Substitutions in a nanobody against arsenate reductase

The target is arsenate reductase from Bacteria candidate phyla: MRAILYDKSCDCPASELARRALADARVDFESRSLEAHPVDRDGALRLARGAKRFLVKTGAGFVRRDAVEEPVSDAQALDWLLHEDGLLRVPVLVWGDLLVRGYTDELYARALAEPPAPS

The starting nanobody, numbered sequentially rather than by an antibody scheme: QVQLVESGGGLVRPGGSLRLSCAASGSDVSSMYMGWYRQAPGKQRELVARILTDGTLYYADSVKGRFTISRDNAKNAVYLQMNSLKPEDTAVYYCNAIELHGRLRNYWGQGTQVTVSS

This is the structural model for those sequences.
């Protein structure tokens, strides 16, 4: 399964770090830049509904959510995924049934340590 | 700089066993997320087993019950015990370390070939 990284091509250090982390880990991925392909509210909801596991950056660390056991409402998904300008917060990694929002070293180390579930 | 050296690969018959070793230097295996990946010809590299710093284990579904990852902190090594081997397990096996000291870094060994064939 090929991963998709929603990112920005410039002026986004978190996107650069995410791309580097995936490349260093030898993950096969496609970048999909928000500049060329903006993702709005409906797009963000479609991504969230496709995921069964979430790893989401928070101000205190990150949250891990198993959406099969504790479903993610649309309101929660938008709070996690949508920037105040109405576009997807980047970076967002979609990897099988895993969605990772944001970048920290610990967050990506955890994503890389937990293999994606079969689709 | 972390360096990883795998050993223990070889040719084995179906149903046989092998034990892979990964010797680490430059950092303690207890402070890194250690793992084994494999890559068969024409396929993507896939995670086989992982051991986290707190001892949490992960296995790919295809190897559960047959493979065991372990860590020996005194020898600064990790191991992959592979039992009930099948032709589908034929691959190059790579040791991987995820280190968070400073910045997130991935380290890879050179790989060791495992061939399961009659």
């Amino acid at each position: 399964m090929r991963a998709i990284l929603y990112d920005k091509s410039c002026d986004c250090p978190a996107s650069e770090l995410a791309r580097r982390a995936l490349a260093d880990a030898r993950v096969d991925f496609e970048s999909r830049s928000l500049e060329a392909h903006p993702v709005d509210r409906d797009g963000a909801l479609r991504l969230a509904r496709g995921a069964k596991r979430f790893l989401v950056k928070t101000g205190a660390g990150f949250v891990r959510r198993d959406a099969v056991e504790e479903p993610v409402s649309d309101a929660q998904a938008l709070d996690w995924l949508l920037h105040e300008d109405g576009l997807l917060r980047v970076p967002v990694l979609v990897w099988g049934d895993l969605l990772v929002r944001g970048y920290t070293d610990e967050l990506y180390a955890r994503a890389l340590a937990e293999p994606p579930a079969p689709s | 700089q972390v360096q990883l050296v795998e050993s223990g690969g070889g040719l084995v018959r179906p149903g046989g066993s092998l034990r892979l070793s990964c010797a680490a230097s430059g950092s303690d295996v207890s402070s890194m997320y250690m793992g084994w990946y494999r890559q068969a010809p024409g396929k993507q590299r896939e995670l086989v087993a992982r051991i986290l710093t707190d001892g949490t284990l992960y296995y790919a579904d295809s190897v559960k019950g047959r493979f065991t990852i372990s860590r020996d902190n005194a020898k600064n090594a990790v191991y992959l015990q592979m039992n009930s081997l099948k032709p589908e397990d034929t691959a190059v096996y790579y040791c991987n370390a995820i280190e968070l000291h400073g910045r997130l870094r991935n380290y890879w060994g050179q790989g060791t070939q495992v061939t399961v064939s009659s």

All structures and outcomes here are computed predictions, and none is measured.

1. Does L100H, in CDR3, make the binder stick better to the target? Yes, predicted binding improves. The leucine lies against the target's D105, E106 and A109, while histidine keeps only A109. Elsewhere, the binder's Y33, Y37 and E46 reach the target's R110, P115 and P118, respectively, and binder R45 moves away from the like-charged target R26, although binder R50 and L104 lose hydrogen bonds. A polar side chain may suit this acidic edge better, or the gain may come from the wider rearrangement. This mutant becomes the parent, the best design so far, on which further substitutions are made.

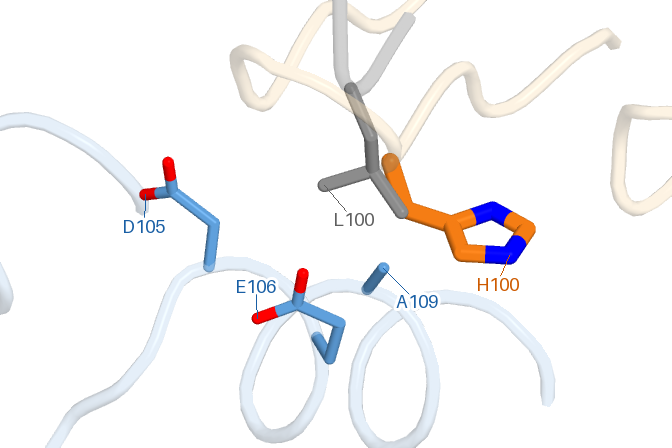
L100H beside target D105, E106 and A109, with the old side chain gray, the new one orange and the target's residues blue. Only one of the repeated predictions is pictured each time, with dashes for its possible hydrogen bonds; the text follows the consensus of the predictions, so the two can differ.

2. Will the target be bound less tightly after I98L, also in CDR3? Yes, far less tightly, by the prediction. The parent's isoleucine rests on a hydrophobic patch of target helix formed by A109, L112 and A113. With leucine, the binder cannot be placed reliably, so there are no new contacts to compare. The side chains are isomers, which suggests that shape matters here as well as hydrophobicity. I98 stays.

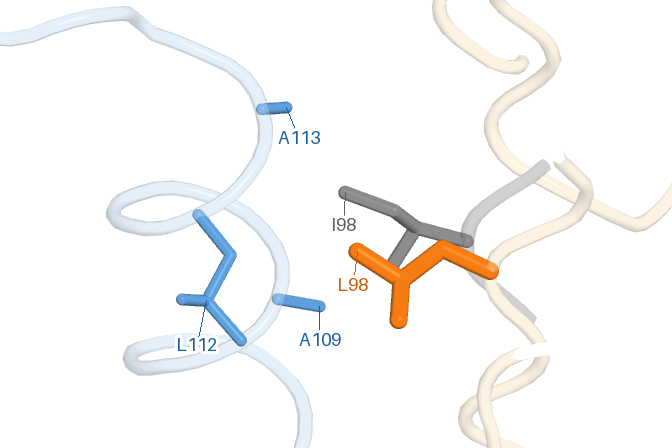
I98L with target A109, L112 and A113.

3. Does Y58W, in CDR2, make this binder stickier? No, it is modelled as less sticky. Tyrosine hydrogen-bonds to the target's R110 and E114, whereas tryptophan gives up those bonds and leans on target P115. Binder Q44 and R50 gain hydrogen bonds, but other packing is lost and binder R45 again approaches target R26. The tyrosine probably suits these charged neighbours better than a larger ring with no hydroxyl, and it is kept.

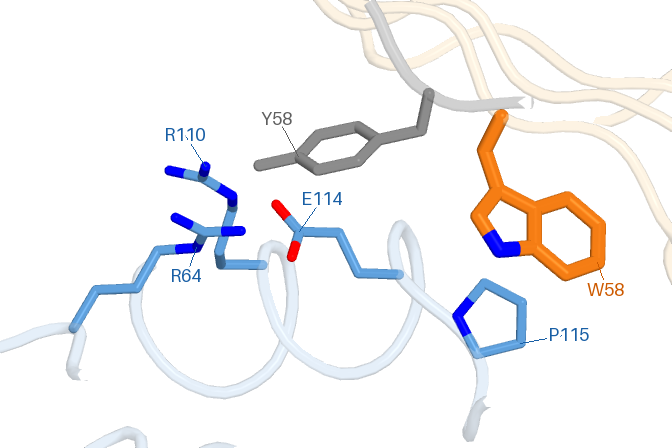
Y58W among target R64, R110, E114 and P115.

4. Should we expect N106I, in CDR3, to boost binding? Yes, a boost is predicted. Asparagine touches the target's A25, and isoleucine covers both D24 and A25. Hydrogen bonds also form from binder W108 to the backbone of target D24 and from the backbone of binder L104 to target D105. A nonpolar side chain plausibly sits better on this helix surface, enough to outweigh some lost packing and the return of binder R45 toward target R26. The mutant becomes the parent.

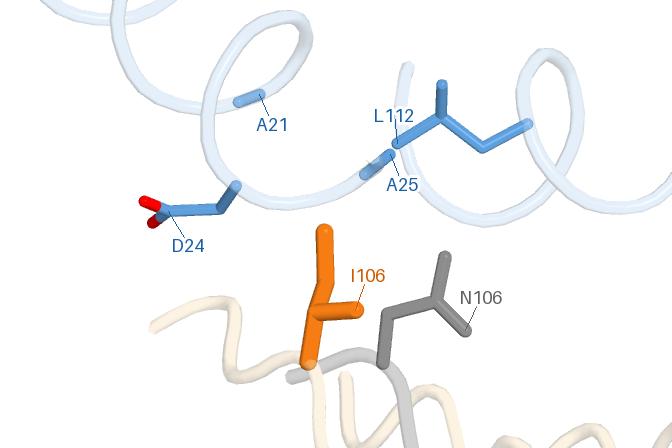
N106I with target A21, D24, A25 and L112.

5. Does R50I, in CDR2, compromise binding? Yes, computed binding suffers. Both arginine and isoleucine contact the target's A113, but binder I98 loses its own contact with that alanine, while binder D61 picks up target P118. A branched hydrophobic residue may disturb the fit around A113 in a way that flexible arginine does not. The parent keeps R50.

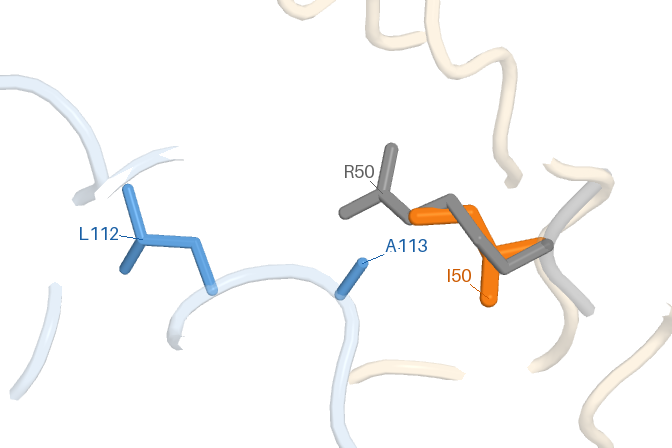
R50I next to target L112 and A113.

6. Does Y33M, in CDR1, leave the target held more firmly than the parent does? No, the predicted hold is less firm. The tyrosine spans the target's A109, R110 and A113, while methionine reaches only the alanines. A flat ring likely covers this stretch of helix better than a thin, flexible chain, and the substitution is dropped.

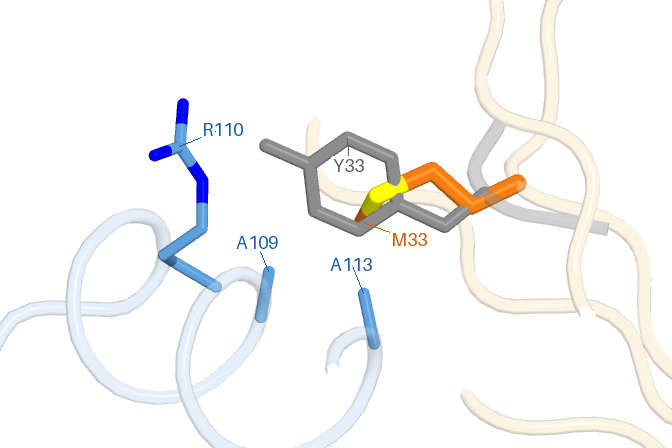
Y33M with target A109, R110 and A113.

7. Does the binder stick better with R50F? No, predicted binding is much worse. Phenylalanine meets target A113, as arginine does, and that alanine gains a contact with binder L47 while losing the one with binder I98. A rigid ring may be hard to accommodate here, though such small shifts do not explain the size of the drop. The parent is unchanged.

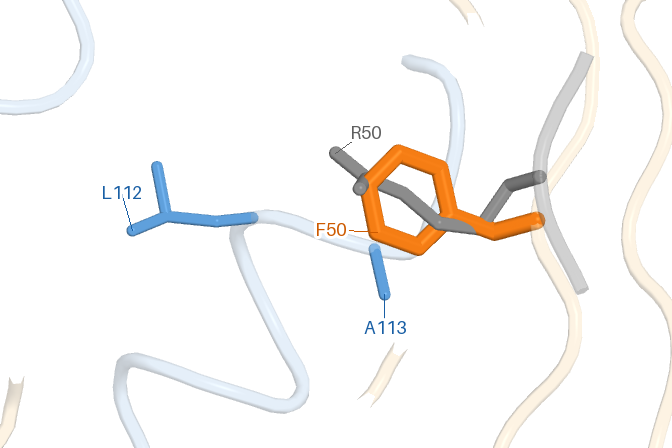
R50F beside target L112 and A113.

8. Will Y33V loosen the grip on the target? Yes, the modelled grip is looser. Of the tyrosine's target partners, A109, R110 and A113, valine retains only A113, which binder I98 no longer touches. Binder L47 slides from target P115 to P116, and binder R50 gains a hydrogen bond to the backbone of target E114. Valine seems too short to replace the ring, so it is not carried forward.

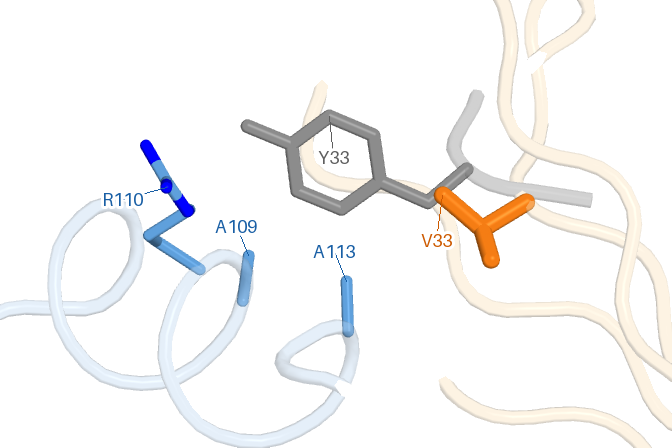
Y33V with target A109, R110 and A113.

9. Is the binder stickier with L104R, in CDR3? No, it is predicted to be far less sticky. The parent's leucine sits against the target's D105 and A109, and its backbone hydrogen-bonds to D105. Arginine might seem a natural partner for an aspartate, yet the mutant yields no dependable bound arrangement. The site may need leucine's shape more than an opposite charge. L104 stays.

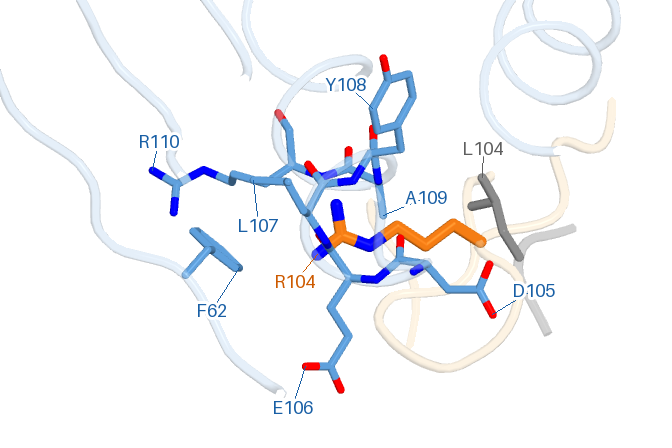
L104R laid onto the parent's pose, among target residues including D105, E106, Y108 and A109.

10. Should we expect a boost from Y33F? Yes, computed binding improves. Phenylalanine covers the same target residues as tyrosine, A109, R110 and A113, so the contacts alone do not explain the gain. Taken with methionine and valine, the result suggests that the ring is the useful part, while the hydroxyl may cost something to remove from water. F33 joins H100 and I106 in the parent.

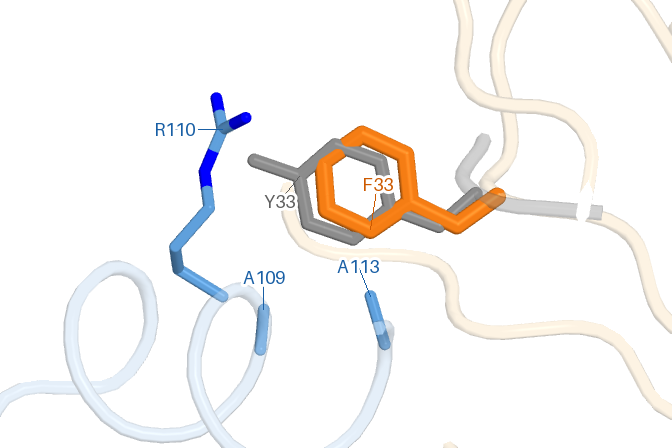
Y33F against target A109, R110 and A113.

11. With F33 and I106 now present, does I98L compromise binding? Yes, predicted binding is weaker, though the loss is less severe than before. Leucine keeps the target's L112 and A113 but loses A109. New contacts from binder L104 to target Y108 and from binder I106 to target A21 do not compensate. In both backgrounds, isoleucine's branch near the backbone appears to fit the patch better, and I98 is retained.

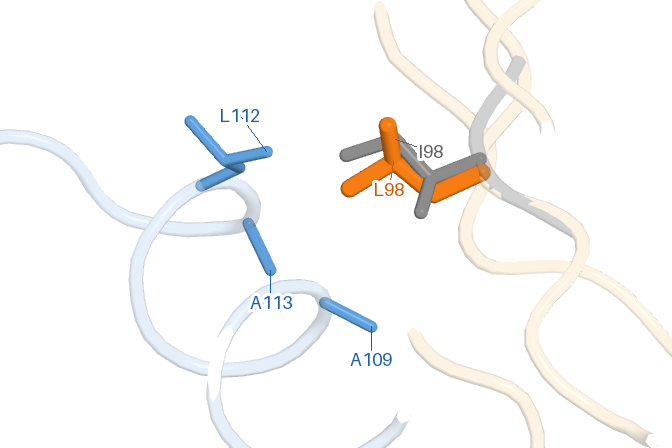
I98L alongside target A109, L112 and A113.

12. Is the target held more firmly after L104V? No, far less firmly, according to the model. No trustworthy complex emerges to compare with leucine's contacts at target D105 and A109. Valine is still hydrophobic, but it is shorter and branches earlier. Since arginine also fares badly, leucine's particular reach and shape may be what seats this loop for its backbone hydrogen bond. The parent stands.

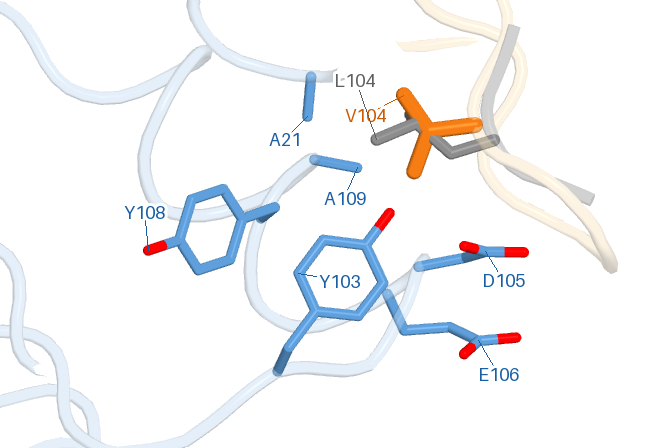
L104V among target residues including Y103, D105, Y108 and A109.

13. Does R50Y help the binder stick? No, it makes predicted binding much worse. In the current parent, R50 touches target A113 and hydrogen-bonds to the backbone of L112 and A113, at the end of a helix. Tyrosine keeps the contact but loses the bonds, even as binder Y58 gains contacts with target E114 and P115. As with phenylalanine, a bulky ring seems ill suited to this spot, and R50 stays.

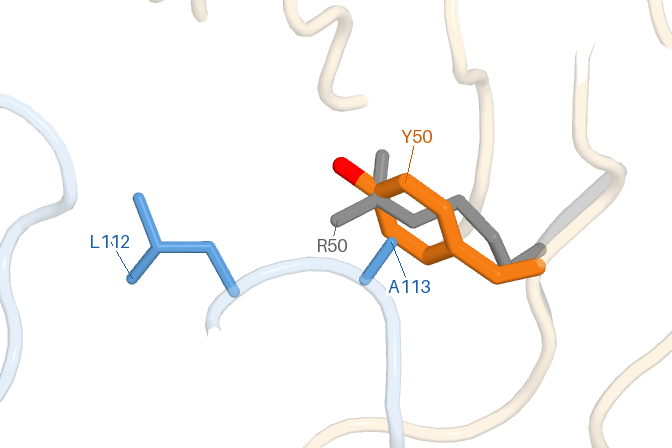
R50Y next to target L112 and A113.

14. Will the target be bound less tightly after R103K, in CDR3? No, it is expected to be bound about as tightly. Arginine only grazes the target's D105, and lysine does the same. Keeping the charge at so peripheral a position presumably changes little, and the parent keeps R103.

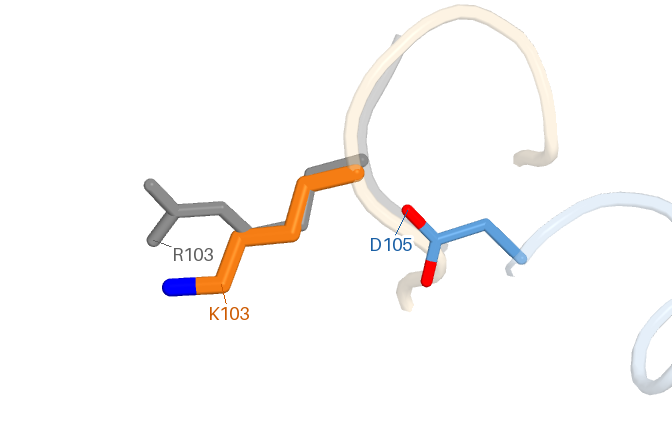
R103K near target D105.

15. Does G102S, in the same loop, make the binder stickier? No, it is about equally sticky in the prediction. Glycine and serine alike have only a glancing contact with target D105. The loop appears to tolerate a small side chain here without gaining from it, so G102 remains.

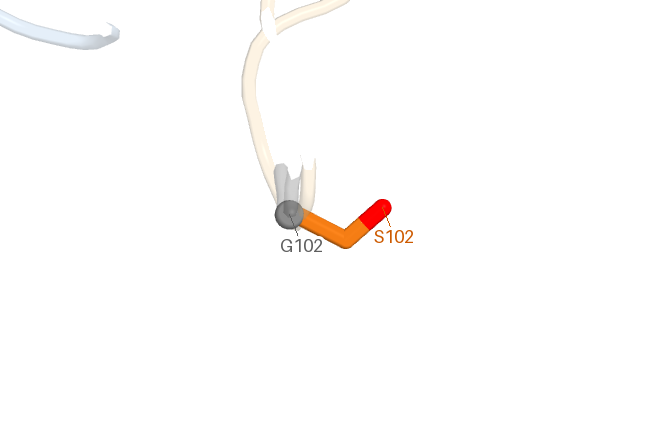
G102S, with no target residue close enough to be drawn.

16. Should we expect R50S to boost binding? No, the model shows essentially no change. Serine loses the hydrogen bond to the backbone of target L112 but still touches A113 and bonds to its backbone. Binder L47 gains contacts with target A113 and E114, and binder Y58 bonds to E114, while binder I98 loses A113. Neither length nor positive charge seems essential, then, if a small polar group can serve the same helix end. The parent still carries R50.

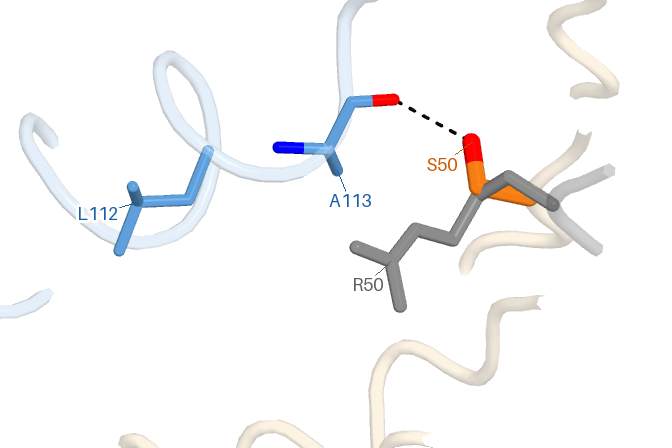
R50S with target L112 and A113.

17. Does R50E compromise binding? Yes, severely, in the prediction. Where arginine bonds to the backbone of target L112 and A113, glutamate leaves the binder without a credible placement. The carbonyl oxygens at a helix end favor hydrogen-bond donors, and target E114 is adjacent, so repulsion is a reasonable inference. The substitution is not kept.

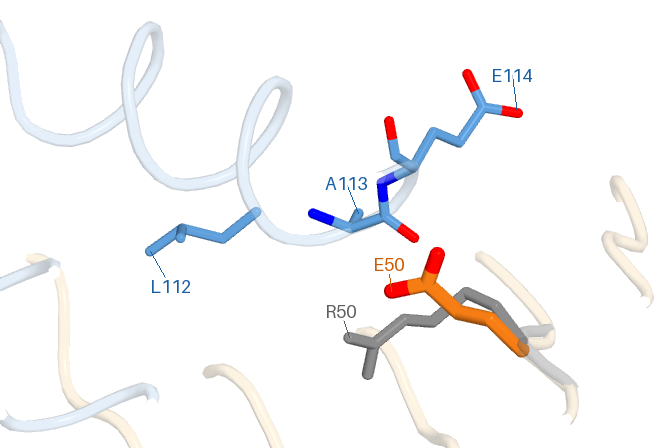
R50E laid onto the parent's pose, with target L112, A113 and E114.

The best design overall combines Y33F, L100H and N106I, and is predicted to bind far better than the start, with a confidently modelled interface: QVQLVESGGGLVRPGGSLRLSCAASGSDVSSMFMGWYRQAPGKQRELVARILTDGTLYYADSVKGRFTISRDNAKNAVYLQMNSLKPEDTAVYYCNAIEHHGRLRIYWGQGTQVTVSS

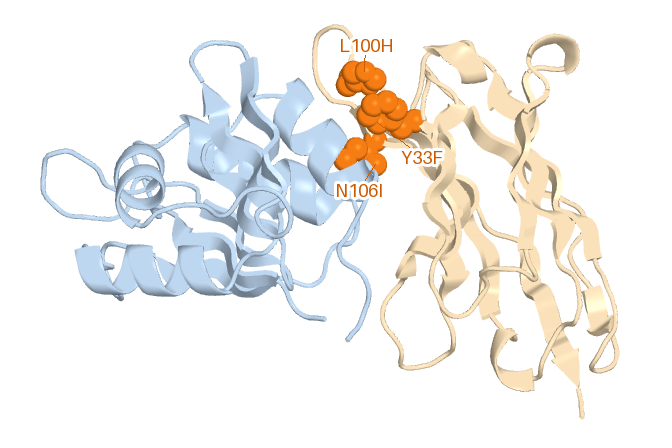
The whole final complex, with the target pale blue, the binder pale orange and the side chains that differ from the start as orange spheres.

What, then, does this target want from a binder? The predictions favor closely fitted nonpolar side chains on the target helix that carries A109, L112 and A113. On the binder, that means a ring at 33, preferably phenylalanine, isoleucine at 98, and leucine at 104, whose backbone bonds to target D105. Against target D24 and A25 they favor isoleucine over asparagine at binder position 106, with the framework's W108 lying on the same patch.

Around this core, the predictions favor polar groups on the binder: histidine over leucine at 100, tyrosine over tryptophan at 58, and a flexible or small hydrogen-bond donor, arginine or serine, at 50. Binder positions 102 and 103 tolerate the mild changes tried. To preserve predicted binding, avoid removing the ring at 33, reshaping the side chains at 98 or 104 even conservatively, and placing a branched hydrophobic, aromatic or acidic residue at 50.